# Side-chain replacements in a nanobody against a pyrimidine/purine nucleoside phosphorylase

The target was a pyrimidine/purine nucleoside phosphorylase from Gallionella sp., possibly a single domain of it. The site lay mostly on its β-strands, with a few loop residues, and mixed hydrophobic and polar side chains. All structures and effects on binding described here were computed, and none was measured.

Target sequence: MSDKFENVSVGKIANVFFDGKCVSHSVYFADGTRKTCGVIMPNSQLNFEVGVPELMEITGGTCQVKIKGESAFKTYTAGTSFKVAENSSFDIHAGADAVNYVCSFG

Starting nanobody sequence: QVQLAESGGGLVQPGGSLRLSCSASGGISSINYMGWYRQAPGKQRELVASISIRGSGSTNYADSVKGRFTISRDNVEKRVYLEMNNLKPEDTAVYYCNAQGDISEYWGQGTQVTVSS

Backbone model:
Amino acid sequence: MSDKFENVSVGKIANVFFDGKCVSHSVYFADGTRKTCGVIMPNSQLNFEVGVPELMEITGGTCQVKIKGESAFKTYTAGTSFKVAENSSFDIHAGADAVNYVCSFG
Amino acid sequence: QVQLAESGGGLVQPGGSLRLSCSASGGISSINYMGWYRQAPGKQRELVASISIRGSGSTNYADSVKGRFTISRDNVEKRVYLEMNNLKPEDTAVYYCNAQGDISEYWGQGTQVTVSS
């Protein structure tokens, strides 16, 4: 819906992983919650290990995601989301377009 | 997976000092920041201090602790420390180690700090 966060603090040091294939900034809200807002570069096949439970919202592009314990990849496009349980993991594959996301924690 | 363990809490009189330690096990390569949050009874968990564990080690402190608390890191031992000086009763809380990455976040179990005469 909204393409902007309002009245937030942004961590100046970027989260850069997988040799630059995933880049994000942490975003801190007045109520003390954190999200990350980032991008996965085209043609990336990445695996993320997860601590606290998460919601991954896809805000741009299309990706294929396989969560640990599931048998197959599922497609997620802009406006869709998936949840990852505590201490789990997921594989995410970006195709020809970059994948934009917002990750929420807890 | 990263696991965090705190130590160093306890009971101390006003004006005293404590040193908290947080050890991280597992793959800290997924982590950009580590730090300390605290939660007093009836209050929200609040940031106390954080440190970037990549690059130069930039620090951030809550206004209420500036000049009294110092956060530092030991990347060889995978530890983060909080030196707490000139402690006040309002510093009484459970202190939690926290680690934050891109698509990861971890919390320790917490260690109690009580400042009482």
């Amino acid at each position: 819906m909204s393409d902007k966060f309002e009245n937030v603090s942004v961590g100046k040091i970027a989260n850069v992983f997988f040799d630059g294939k995933c880049v994000s900034h942490s975003v801190y809200f007045a109520d003390g919650t954190r999200k990350t807002c980032g991008v996965i570069m085209p043609n990336s096949q990445l695996n993320f290990e997860v601590g606290v439970p998460e919601l991954m919202e896809i805000t741009g592009g299309t990706c294929q995601v396989k969560i640990k314990g599931e048998s197959a990849f599922k497609t997620y496009t802009a406006g869709t989301s998936f949840k990852v349980a505590e201490n789990s993991s997921f594989d995410i594959h970006a195709g020809a377009d970059a994948v934009n996301y917002v990750c929420s924690f807890g | 997976q990263v696991q965090l363990a705190e130590s160093g809490g306890g009971l101390v009189q006003p004006g005293g000092s404590l040193r908290l330690s947080c050890s991280a096990s597992g793959g800290i390569s997924s982590i950009n920041y580590m730090g300390w949050y605290r939660q007093a009874p009836g209050k929200q968990r609040e940031l106390v201090a954080s440190i970037s564990i990549r690059g130069s080690g930039s620090t951030n402190y809550a206004d209420s602790v500036k000049g009294r608390f110092t956060i530092s890191r030991d990347n060889v031992e995978k530890r983060v420390y909080l030196e707490m000086n000139n402690l006040k009763p309002e510093d009484t809380a459970v202190y939690y180690c926290n680690a934050q990455g891109d698509i990861s976040e971890y919390w320790g179990q917490g260690t109690q700090v009580t400042v009482s005469s």

Numbering is sequential along each chain and follows no antibody scheme. In the starting model, CDR3 made most of the contacts: binder I103 sat in a pocket lined by target F48, M56, F90 and Y101, with neighboring binder residues reaching target R34, T36 and V52. Each candidate was built from and compared with the reference, the best design up to that point. Replacements always refer to the binder.

## S29A, D102L and S104R

Combining S29A in CDR1 with D102L and S104R in CDR3 was computed to be highly unfavorable. In the reference, binder S29 only grazed target F17, D102 hydrogen-bonded to target S24 and Y101, and the S104 backbone bonded to target R34. The candidate could not be placed reliably. Leucine cannot make those side-chain bonds and arginine may be repelled by target R34, but neither effect was isolated.

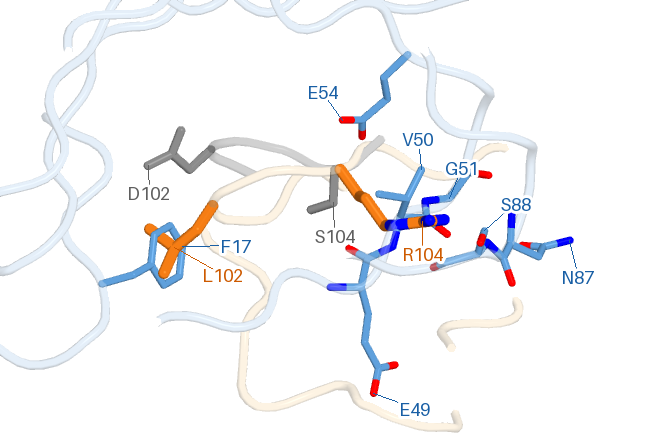
D102L and S104R overlaid on the earlier pose near target F17, E49, V50 and E54, with old side chains gray, new ones orange and target residues blue. In every panel, a dashed line is a polar contact in that particular model; the description keeps to bonds found in a majority of the models.

## N32E, I103L and E105R

With N32E in CDR1 and I103L and E105R in CDR3, predicted affinity decreased sharply. Binder N32 had bonded to target A14 and N15, I103 had occupied the pocket, and E105 had formed a salt bridge with target R34. No dependable binding mode emerged. Reversing the charge beside that arginine was one plausible cause among the three changes.

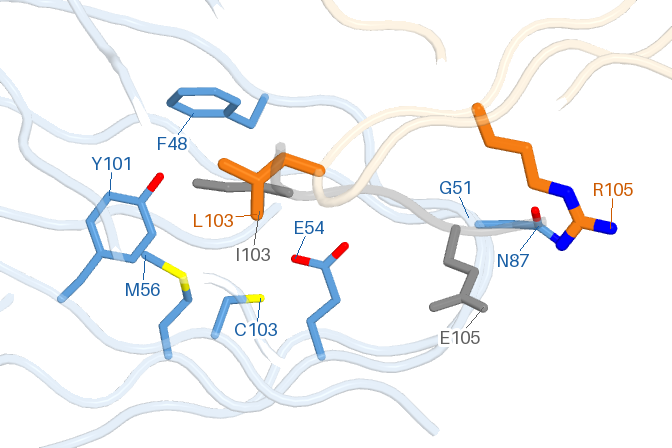
I103L and E105R with target F48, E54, M56 and Y101.

## S30Q

The CDR1 replacement S30Q was predicted to strengthen binding. Serine had made only glancing contact with target F17, whereas glutamine hydrogen-bonded to the backbone of target N47 and E49. Its longer side chain apparently brought an amide within reach of that strand. This candidate became the reference.

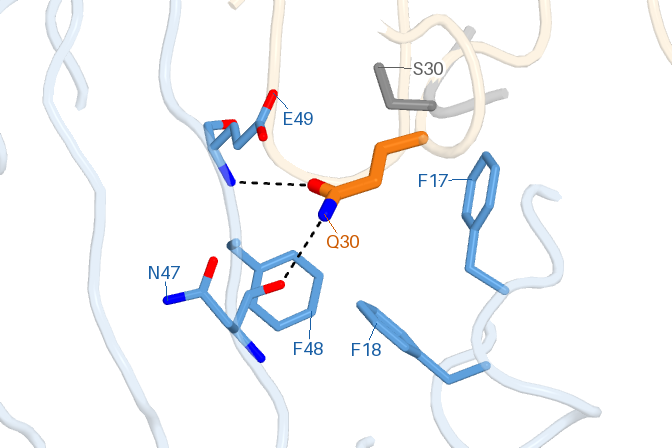
S30Q with target F17, N47, F48 and E49.

## I103Y

In CDR3, I103Y was expected to hurt binding severely. Isoleucine had nestled among target F48, M56, F90 and Y101, while the tyrosine model gave no trustworthy arrangement. A largely hydrophobic pocket may have offered neither room nor a partner for the hydroxyl at the ring's tip.

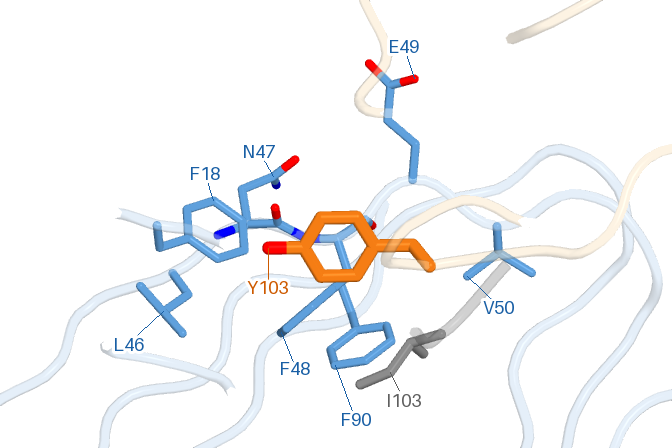
I103Y superimposed on the earlier pose, with target L46, F48, V50 and F90.

## Q100H, D102N and Y106R

The candidate with Q100H, D102N and Y106R, all in CDR3, was predicted to bind worse. Binder H100 still touched target R34 but lacked glutamine's hydrogen bond to target Y28. N102 kept the contacts aspartate had made. R106 exchanged tyrosine's packing against target V50 and G51 for a hydrogen bond to target N87.

Elsewhere, binder I103 gained contact with target C103, and the S104 backbone bond to target R34 gave way to a bond with target E49. Binder Q1 and Y33 lost contacts with target N87 and I13, respectively. The losses seemed to outweigh the gains, though no one replacement could be blamed.

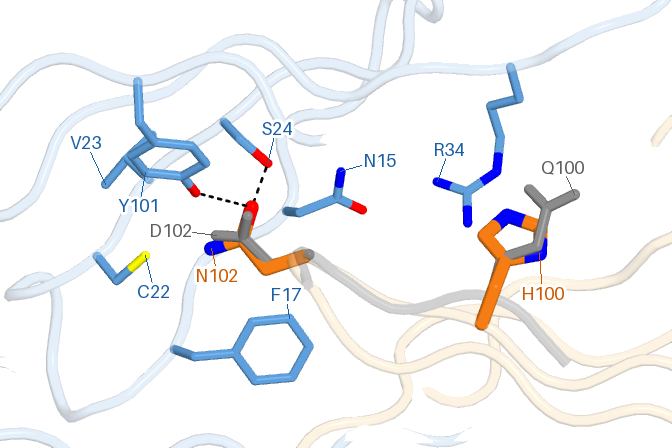
D102N and Q100H with target N15, F17, S24, R34 and Y101.

## R54N, D102R and I103R

Together, R54N in CDR2 and D102R and I103R in CDR3 were predicted to weaken binding greatly. Binder R54 had rested against target F17, D102 had bonded to target S24 and Y101, and I103 had filled the pocket. The new complex was too uncertain to interpret. Burying a charge at 103 would probably be costly, as might arginine's bulk at 102.

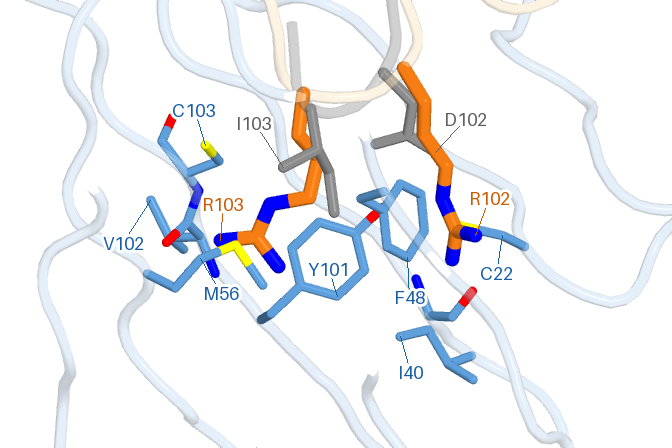
D102R and I103R laid over the earlier pose, with target C22, F48, M56 and Y101.

## S52N, D102P and I103F

Predicted affinity increased with S52N in CDR2 and D102P and I103F in CDR3. Binder N52 brushed target I13, where serine had made no consistent contact. P102 gave up the bonds to target S24 and Y101 but still lay against N15 and F17 and kept the backbone bond to T36. F103 retained isoleucine's pocket contacts and also reached target C22 and C103.

Binder Q30 gained contact with target F48, and Q100 switched its hydrogen bond from target Y28 to R34. Binder Y33 lost its bond to target I13, and E105 its contact with target F105. A fuller pocket and a stiffer loop may both have helped, but their shares were not separated. All three replacements passed into the new reference.

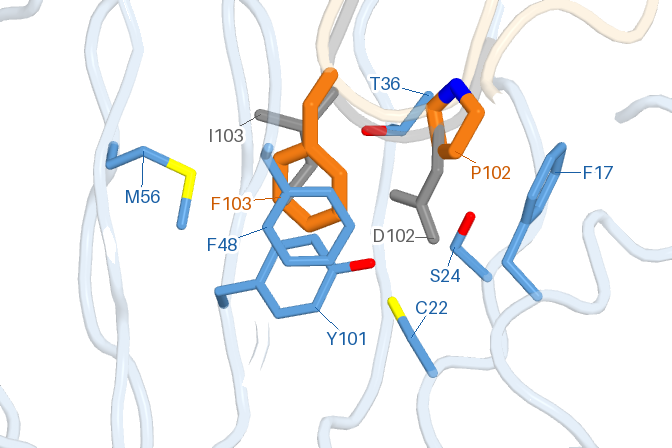
I103F and D102P with target F17, C22, T36, F48, M56 and Y101.

## S104A, E105D and Y106S

Changing the end of CDR3 through S104A, E105D and Y106S was computed to be strongly unfavorable. Binder S104 and E105 had engaged target R34, E105 had paired with the backbone of target V52, and Y106 had covered target V50 and G51. No convincing complex resulted. Aspartate keeps the charge with less reach and serine removes an aromatic surface, so several losses may have added up.

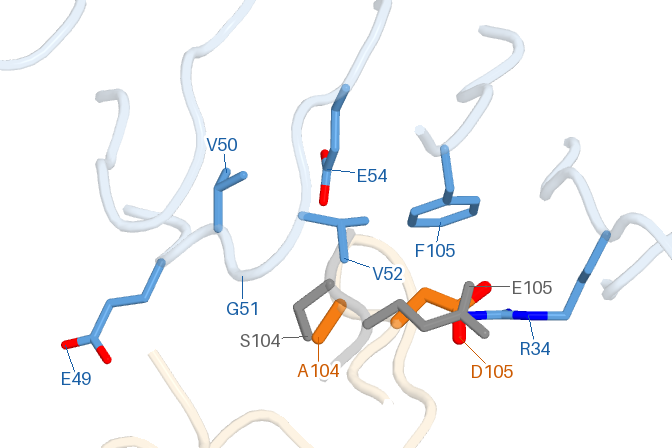
S104A and E105D with target R34, V50, G51 and V52.

## M34L, G55V and F103V

M34L in CDR1, G55V in CDR2 and F103V in CDR3 left predicted affinity about the same. Binder position 34 made no lasting target contact either way, while V55 gained one with target I13. V103 stayed in the pocket but no longer reached target C22 or F90.

Binder N32 gained packing with target N15 as P102 lost it, E105 regained target F105, and Q100 lost its bond to target R34. A smaller hydrophobic residue at 103 was thus tolerated here, perhaps offset by V55. The reference was kept.

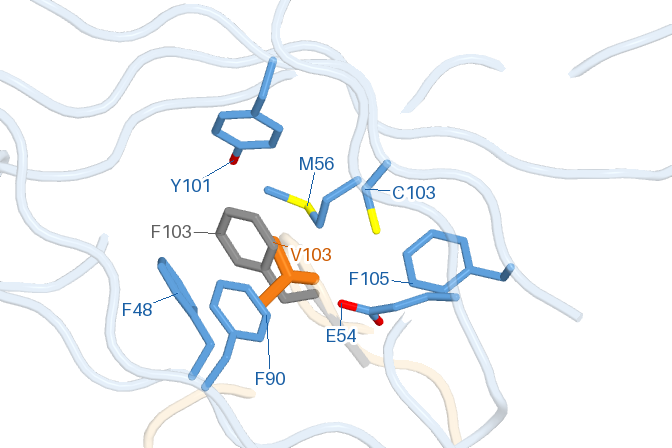
F103V with target F48, M56, F90, Y101 and C103.

## E105T

The CDR3 replacement E105T was computed to be roughly neutral. Threonine substituted a hydrogen bond for the salt bridge to target R34 and preserved the backbone pairing with target V52. A negative charge therefore appeared dispensable when a small polar side chain could still engage the arginine. The reference retained glutamate.

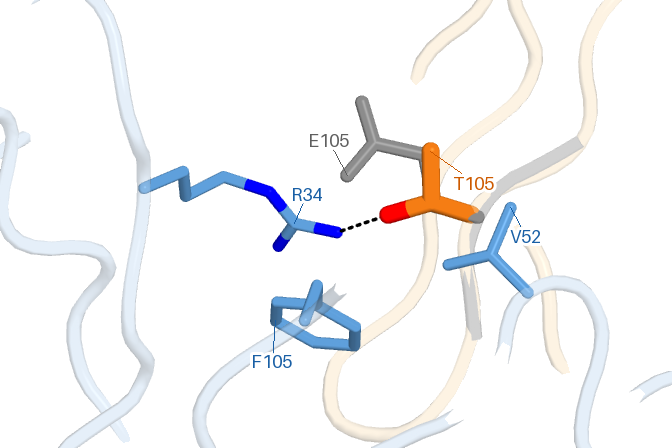
E105T with target R34, V52 and F105.

## N32Y

With N32Y in CDR1, the nanobody was predicted to bind much worse. Asparagine had hydrogen-bonded to target N15 and touched F17; tyrosine lay against both without the bond. Binder Q100 also lost its bond to target R34, and P102 its contact with target N15. The bulky ring may have both removed a polar link and disturbed the neighboring CDR3.

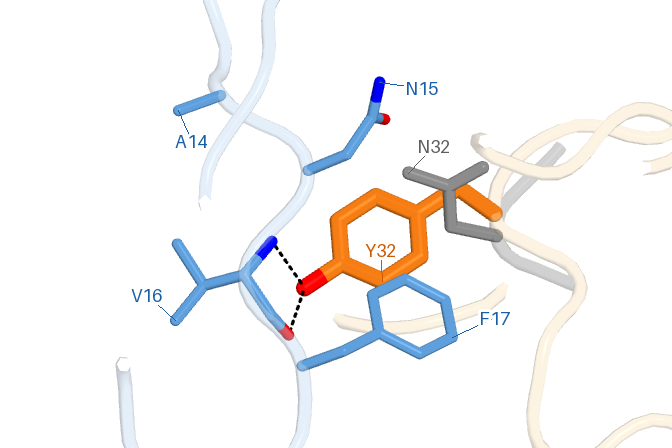
N32Y with target A14, N15, V16 and F17.

## F103P

F103P in CDR3 was expected to hurt binding badly. Phenylalanine had spanned the pocket from target C22 to F90, and the proline candidate could not be positioned with confidence. Since valine had been tolerated, albeit with other changes, size alone seemed an incomplete explanation. A second consecutive proline may have forced an unsuitable backbone shape.

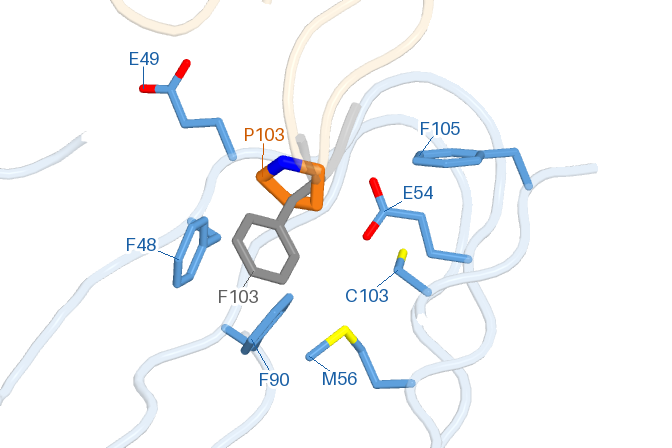
F103P with target F48, M56, F90 and C103.

## G101A

Predicted affinity fell steeply with G101A in CDR3. The glycine backbone had hydrogen-bonded to target R34, and with alanine no credible pose was found. An added methyl group need not prevent that bond, so the loop probably relied on the tight fit or backbone angles that glycine allows.

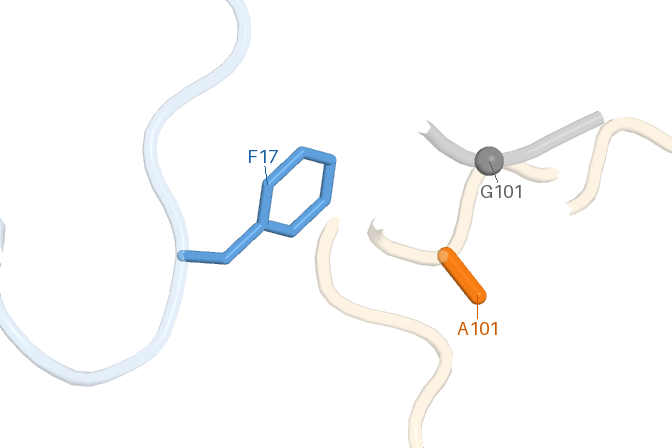
G101A with target F17.

## Y33F, Q100W and P102M

Y33F in CDR1 with Q100W and P102M in CDR3 was predicted to weaken binding markedly. Binder F33 settled against target I13, which tyrosine had only skimmed. W100 touched target R34 without glutamine's hydrogen bond. M102 kept proline's contacts and extended to target V16, C22 and F48, while S104 gained a bond to target E49 and E105 added packing with target V52.

These broader contacts did not explain the outcome. The lost polar bond or the loss of proline's rigidity may have mattered more.

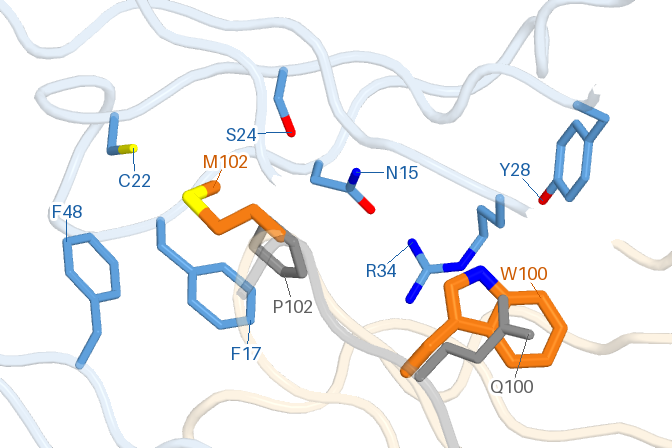
P102M and Q100W with target N15, F17, C22, R34 and F48.

## G101Q, F103I and E105M

The CDR3 combination of G101Q, F103I and E105M was computed to be very unfavorable. The original residues had engaged target R34, the pocket and V52, and the candidate's placement was unresolved. Isoleucine had fitted in earlier references, so suspicion fell on losing the glycine, where even alanine had been poorly tolerated, and on removing the polar group at 105.

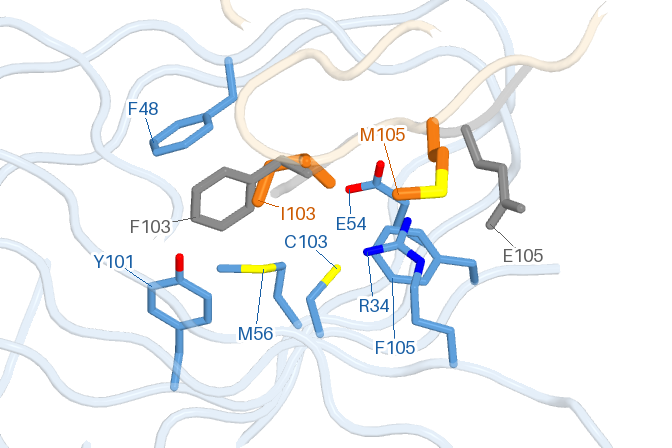
F103I and E105M with target R34, F48, M56 and Y101.

## E105F

The candidate carrying E105F in CDR3 was predicted to bind far worse. Glutamate had linked to target R34 and V52, whereas phenylalanine yielded no reliable complex. Given the neutral result for threonine, lost charge was an unlikely sole cause. The ring was probably too bulky, or costly because it could not hydrogen-bond to the arginine.

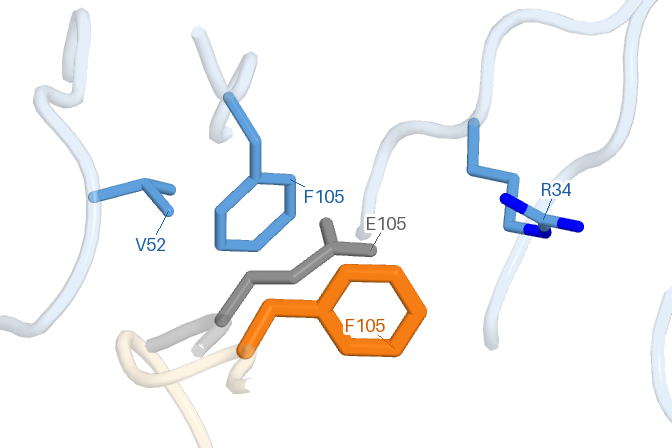
E105F with target R34, V52 and F105.

## G27A, I31H and S104G

G27A and I31H in CDR1 with S104G in CDR3 were expected to hurt binding substantially. Binder G27 and I31 had only lightly touched target E49 and F17, respectively, and S104 had bonded to target R34 through its backbone. The binding mode became uncertain. The old contacts offered little explanation, although altered loop shape or flexibility was possible.

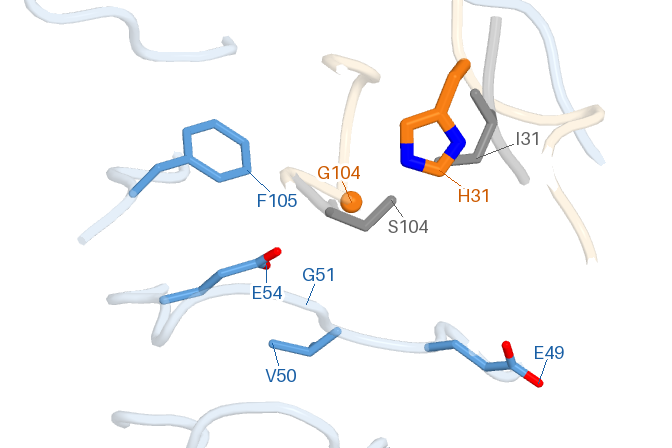
S104G and I31H with target E49, V50, G51 and E54.

## The final design and what the target favors

The best design carried S30Q, S52N, D102P and I103F. It was predicted to bind far better than the starting nanobody, with moderate confidence in the modelled interface.

Final nanobody sequence: QVQLAESGGGLVQPGGSLRLSCSASGGISQINYMGWYRQAPGKQRELVASINIRGSGSTNYADSVKGRFTISRDNVEKRVYLEMNNLKPEDTAVYYCNAQGPFSEYWGQGTQVTVSS

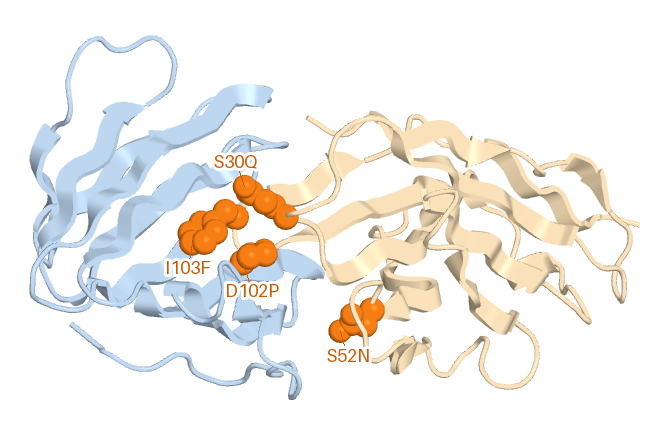
The final complex, with the target pale blue, the binder pale orange and side chains that differ from the start as orange spheres.

The predictions favored an interface centered on CDR3, with a hydrocarbon side chain at binder 103 in the pocket around target F48, M56, F90 and Y101. Phenylalanine appeared in the best design, and isoleucine and valine also fitted, whereas tyrosine and proline were strongly disfavored. Binder 101 favored glycine, and proline suited 102 alongside F103, keeping the backbone bond to target T36.

Around target R34, the models favored hydrogen-bonding partners: glutamine at binder 100, and glutamate or threonine at 105, where phenylalanine was disfavored. Binder S104 and Y106 are reasonable to keep, although they were only changed in combinations. In CDR1, the predictions favored glutamine at 30 to reach the backbone of target N47 and E49, and asparagine over tyrosine at 32 to bond with target N15.

Every candidate that put arginine into CDR3 was predicted to bind worse, though each carried other changes too. Overall, the predictions argued against adding bulk at the expense of hydrogen bonds and favored filling the pocket while preserving the shape of CDR3.